Substitutions in a minibinder against the Saccharopolyspora anti-anti-sigma factor

The target was the anti-anti-sigma factor from Saccharopolyspora: MVSNADSPGPVPPQRGGSRRAPGPAPGALRVRVFQPGEGVVVVQVEGELDLAARNLLTGPLNEQLEAAVTVLVLDLSHVTFINSEGAAALVEARRLAEGRRTELVLVSSRAVDRLLRLLELTGRFNYAAREESSAR

The starting design was an 88-residue minibinder: MSLLIEAAVLYAELERLSRGDPELRRILAEYRRRVERAFSAGDPRRAIKLMIKALGALAEASDDGELRRAIERLRRRYERVLEEAEEQ

In silico complex, binder last:
Amino acid sequence: MVSNADSPGPVPPQRGGSRRAPGPAPGALRVRVFQPGEGVVVVQVEGELDLAARNLLTGPLNEQLEAAVTVLVLDLSHVTFINSEGAAALVEARRLAEGRRTELVLVSSRAVDRLLRLLELTGRFNYAAREESSAR
Amino acid sequence: MSLLIEAAVLYAELERLSRGDPELRRILAEYRRRVERAFSAGDPRRAIKLMIKALGALAEASDDGELRRAIERLRRRYERVLEEAEEQ
Repeated sequence: MVSNADSPGPVPPQRGGSRRAPGPAPGALRVRVFQPGEGVVVVQVEGELDLAARNLLTGPLNEQLEAAVTVLVLDLSHVTFINSEGAAALVEARRLAEGRRTELVLVSSRAVDRLLRLLELTGRFNYAAREESSAR
Repeated sequence: MSLLIEAAVLYAELERLSRGDPELRRILAEYRRRVERAFSAGDPRRAIKLMIKALGALAEASDDGELRRAIERLRRRYERVLEEAEEQ
């Protein structure tokens, strides 16, 4: 691994908290980028994917898609909530990937699956197989 | 899905599981270079095997039962991934 330059860019300064606003809440969006090998990038997303989080995701995705990446894995398996703004961010990511000839692969979650099905977008994406047998 | 993608996902999951835990980070560091060399050599099967070993070490070091169960679920999942790949 090349470094811990894991900053997804400078976090925008939070607007001044009014009361006893603590630091980022435990469910705040986190985006991390890993490149374990040439041409393969994983963008790992945790927390809530909504309008505010969309801006945090868009920059790192654009940077990776501009750098001749063959496969971009968008790991949403730890996304606990997503709304229509978050879904729009995923559709935009797909459009950008197609324009760069990058294969975009989603690792989904229950929240993401449910929303994409509701919006009839499930078929727009390629998914990594993600199974946990409940036979036990 | 290709083994390369599976390996990349597992790599990111190990980084997530160890984040914020110095003991787990130290343990994972013992495997990281070997894992990255397997990726560089174009050998995702070897990368996954190494990461499964790392999961075993993390499980042994974990004092948290919930975390240990999560680690064991990952290990079983990726053992299955390797088994299925041998049918190819």

All structures and binding outcomes described here were computed, and none came from experimental measurement.

1. The substitution A12Y greatly reduced predicted binding relative to the template (the best design so far, here the starting one). In the binder's first helix, A12 had rested against target F34 and V42, with a backbone hydrogen bond to Q44. The variant could not be placed reliably on the target, probably because a tyrosine ring did not fit so close an approach.

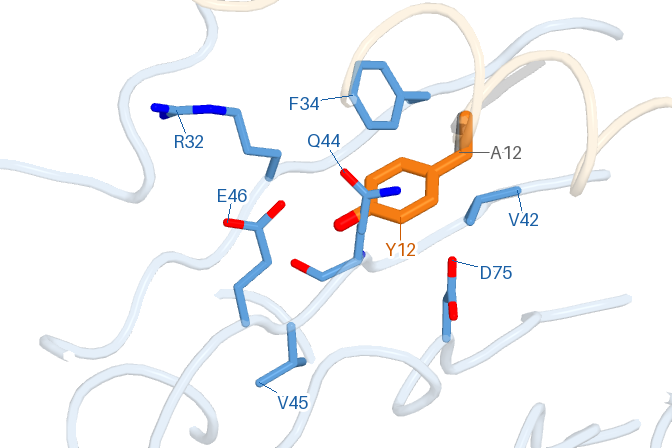
A12Y overlaid on the template's pose near target F34, V42 and Q44, with the old side chain in gray, the new one in orange and target residues in blue. Throughout, dashed lines are the polar contacts of just the one model drawn; only those that persist from model to model count as bonds in the text.

2. With V9A, also in the first helix, predicted binding was essentially unchanged. Valine had packed against target V107, which alanine only grazed, and binder R77 no longer lay near target R130. The packing on V107 appeared to contribute little, and the template was kept.

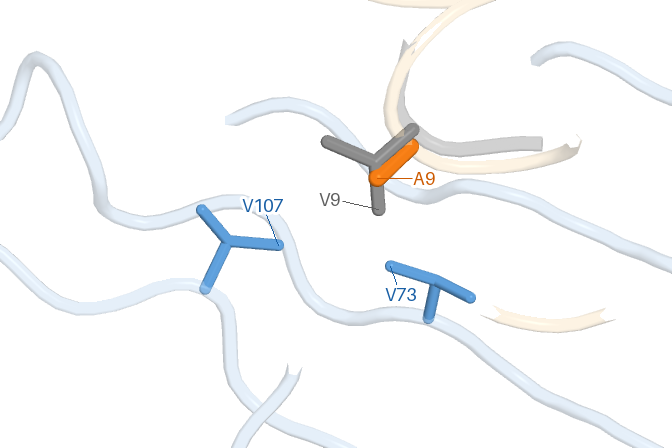
V9A beside target V73 and V107.

3. E13P lowered predicted binding sharply. The glutamate had hydrogen-bonded to target H78 while lying near the like-charged D75, and the variant had no dependable binding mode. Proline lacks the amide hydrogen that a helix requires, so it may have distorted the binder's main contact helix.

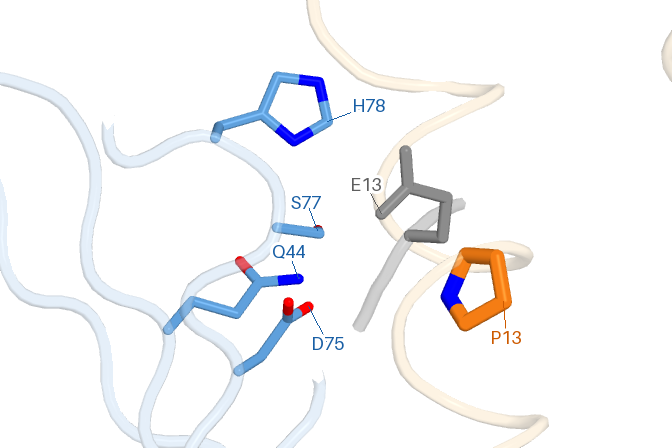
E13P with target Q44, D75, S77 and H78.

4. Predicted binding was greatly reduced by A8R. This first-helix alanine had made only faint contact with target P36, V40 and V42, and with arginine the arrangement of the complex became uncertain. A long, charged side chain probably had neither room nor a polar partner against that nonpolar patch.

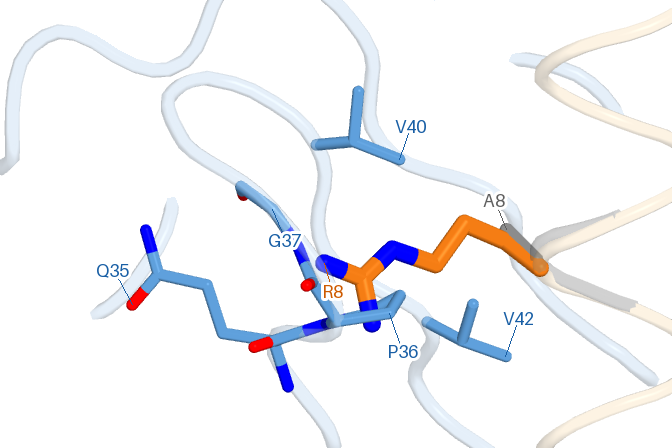
A8R overlaid on the template's pose near target P36, V40 and V42.

5. R77S, in the binder's fourth helix, caused a large reduction in predicted binding. The arginine had lain close to target R130, a potentially repulsive pairing, yet the serine variant could not be positioned with confidence. The contacts did not explain this loss, though removing the charge was evidently not enough to help.

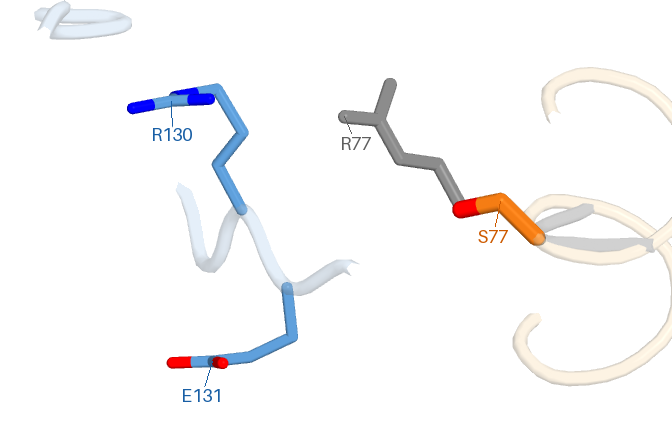
R77S overlaid on the template's pose near target R130 and E131.

6. A12L reduced predicted binding. Leucine kept contact with target V42 and reached D75, but the packing on F34 and the backbone hydrogen bond to Q44 disappeared. Binder Y11 also lost its packing on target F34, and binder R77 left the vicinity of target R130. Together with the heavier loss for tyrosine, this suggested that bulk at position 12 kept the helix from seating closely.

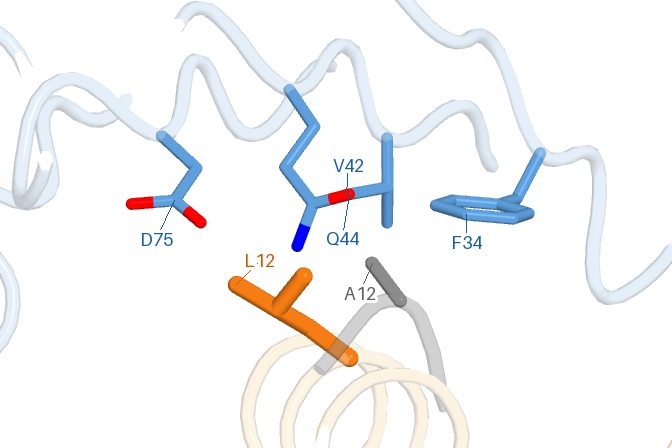
A12L among target F34, V42, Q44 and D75.

7. When L4F was introduced near the start of the first helix, predicted binding was reduced. Phenylalanine lay against target V40 just as leucine had, and the only other difference was that binder R77 was no longer close to target R130. The contacts gave no clear cause, although the rigid ring may have fitted less well than an aliphatic side chain.

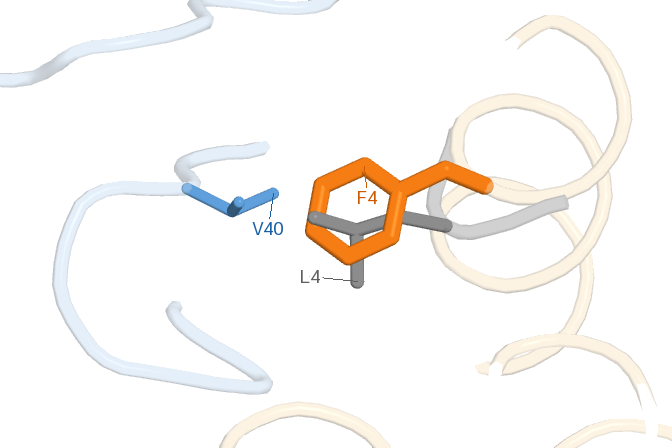
L4F next to target V40.

8. R77Y improved predicted binding. Whereas arginine had sat near the positive charge of target R130, tyrosine packed against target A129, and binder V9 gained contact with target V73. Since serine had also removed the charge but fared badly, the benefit probably depended on a large neutral side chain able to cover this target loop. The variant became the template.

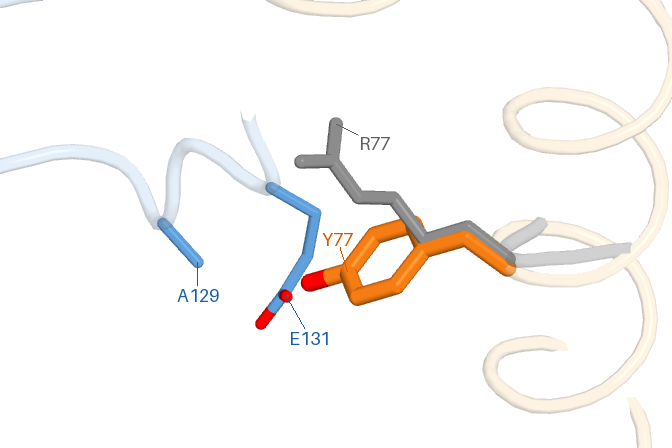
R77Y near target A129 and E131, with the old binder overlaid on the new pose.

9. Predicted binding fell steeply with Y11K. From the first helix, the tyrosine had lain against target F34 and P36, whereas the lysine variant yielded no trustworthy complex. Aromatic rings stack well on phenylalanine and proline, and a flexible, charged chain was probably a poor replacement for that flat surface.

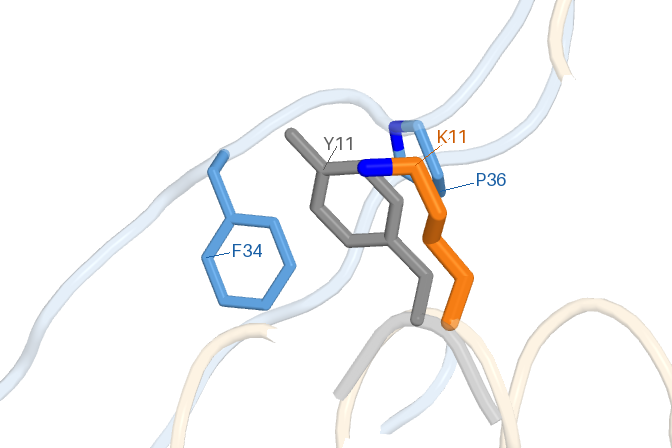
Y11K with target F34 and P36.

10. R16I reduced predicted binding. In the template, this first-helix arginine formed a salt bridge with target D75, hydrogen-bonded to S77 and H78, and packed on H78, despite the nearby positive charge of R130. Isoleucine offered only packing, against target Q44, E46 and H78, and the binder shifted. Binder L4, I5 and V9 lost their contacts with target V71, E103 and V73, respectively. Binder A12 gained contact with target F34, while binder E13 hydrogen-bonded to target H78 but approached the like-charged D75. The likeliest reading was that this polar, acidic patch needed arginine's charge and hydrogen-bond donors.

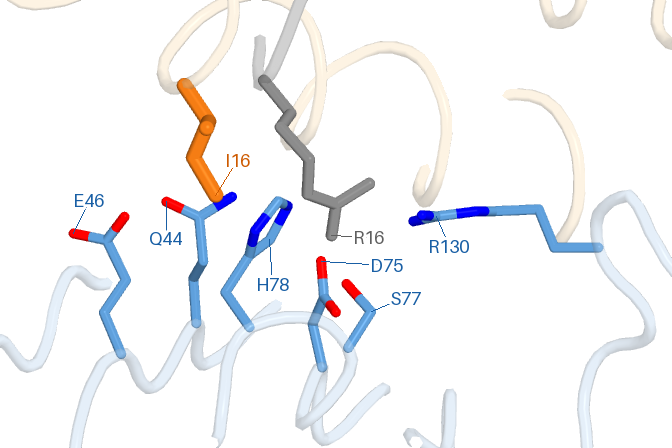
R16I among target Q44, E46, D75, S77 and H78.

11. Predicted binding was improved by I5T, early in the first helix. Threonine retained isoleucine's packing against target V71, E103 and V105 and added a hydrogen bond to E103, as did the nearby binder S2. A branched side chain bearing both a methyl and a hydroxyl appeared to suit this boundary between valines and an acid. I5T joined R77Y in the template.

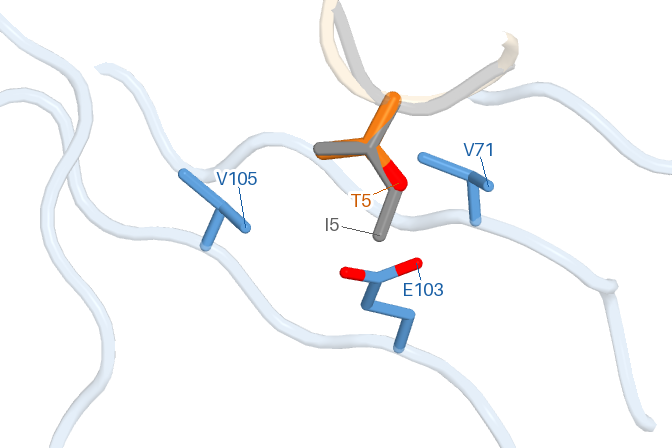
I5T near target V71, E103 and V105, with the old binder overlaid on the new pose.

12. F39R, in the binder's second helix, left predicted binding greatly reduced. Phenylalanine had covered target P36 and V40, and no reliable placement emerged for the arginine variant. As with A8R, directing a long, charged side chain at these nonpolar residues was probably costly.

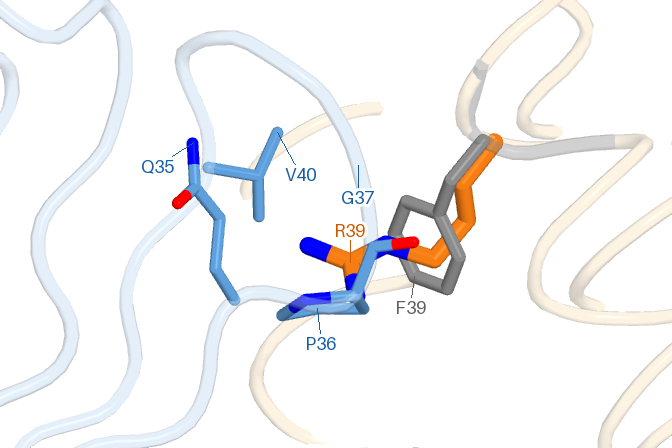
F39R overlaid on the template's pose near target P36 and V40.

13. Y11V produced a large reduction in predicted binding. Valine still touched target P36 but lost tyrosine's contact with F34. The binder moved, separating its A12 from target V42 and its F39 from target V40. Taken with the lysine result, this implied that position 11 needed a broad ring, and that nonpolar character alone was insufficient.

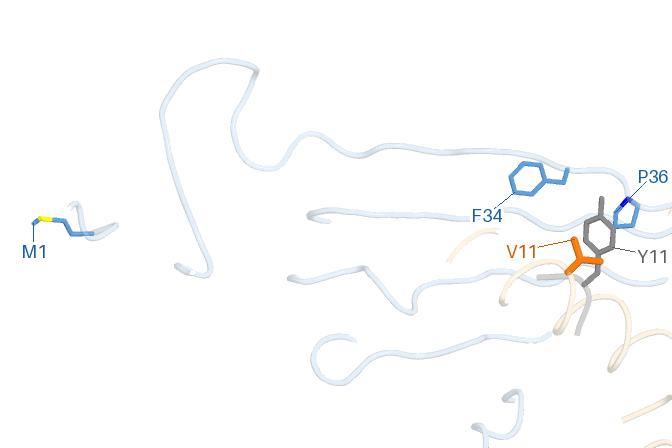
Y11V with target F34 and P36.

14. With E13R, predicted binding improved. In the current template the glutamate merely brushed target R130, whereas arginine formed a salt bridge with target E131 and a hydrogen bond to the backbone of A129. Binder R16 also gained packing on target Q44 and hydrogen bonds to the backbones of V45 and D75. Unlike proline, arginine is well accommodated in a helix, and its reach and charge probably complemented this acidic part of the target. The substitution was carried into the template.

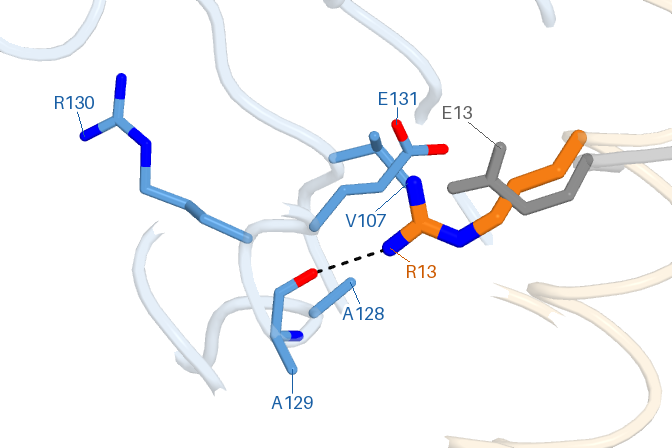
E13R beside target A129, R130 and E131.

15. L4V left predicted binding effectively unchanged. Leucine had packed against target V40, T70 and V71, while the shorter valine made only marginal contact with V40 and V71. Position 4 thus seemed to tolerate a smaller aliphatic residue better than it had tolerated phenylalanine. The template retained leucine.

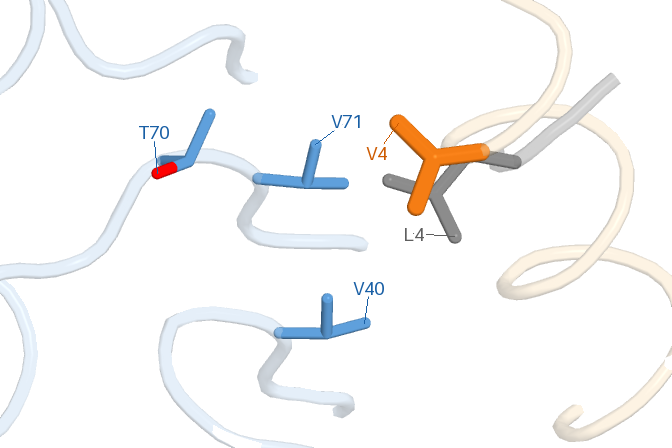
L4V near target V40, T70 and V71.

16. After Y11W, predicted binding was about the same. Tryptophan preserved tyrosine's packing on target F34 and P36 and extended it to V42. However, binder R16 lost its hydrogen bond to the backbone of target D75, and binder E36 lost contact with target P36, which may have offset the gain. Either ring appeared adequate, and tyrosine stayed in the template.

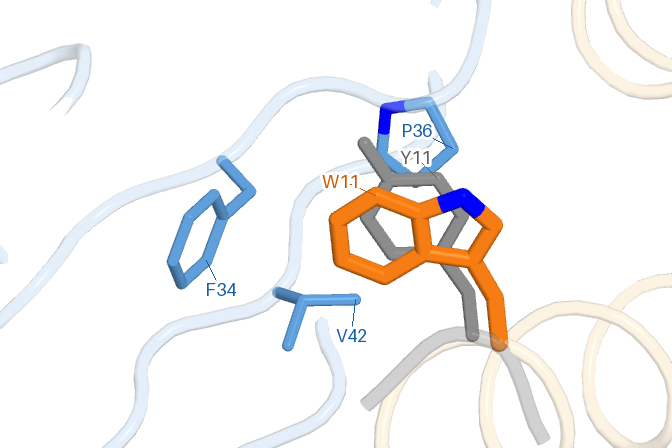
Y11W against target F34, P36 and V42.

The best design overall was that of trial 14, which combined I5T, E13R and R77Y. Its interface was modelled with confidence, and its predicted binding was greatly improved over that of the starting design.

Its sequence was: MSLLTEAAVLYARLERLSRGDPELRRILAEYRRRVERAFSAGDPRRAIKLMIKALGALAEASDDGELRRAIERLRRYYERVLEEAEEQ

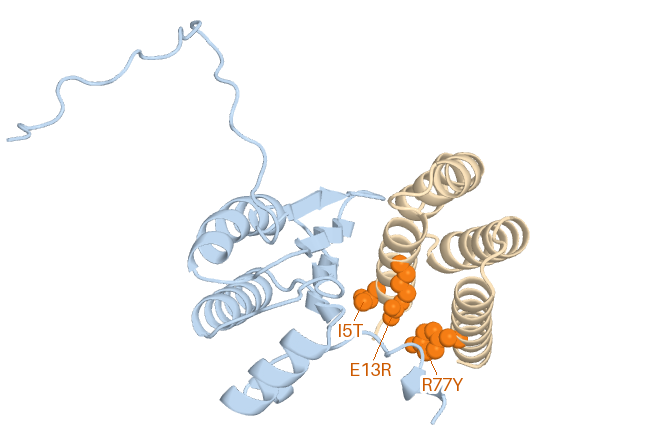
The whole final complex, with the target in pale blue, the binder in pale orange and the side chains that differ from the start as orange spheres.

Against this target, the predictions favored a helix seated closely on the strands, with nonpolar packing in the middle and polar contacts around it. The patch formed by target F34, P36, V40 and V42 was best matched by tyrosine or tryptophan at binder position 11, phenylalanine at 39, and alanine at 8 and 12. Among the polar contacts, the predictions favored arginine at binder position 16 for target E46, D75, S77 and H78, arginine at 13 for target E131 and the A129 backbone, and threonine at 5 for target E103. A large neutral residue at binder position 77, here tyrosine, suited target A129. Positions 4 and 9 accepted smaller aliphatic side chains without a clear gain or loss.

The predictions disfavored bulk at binder position 12, long charged side chains at 8, 11 and 39, and loss of the ring at 11. They also argued against proline within the contact helix, isoleucine in place of R16, phenylalanine at 4 and a residue as small as serine at 77.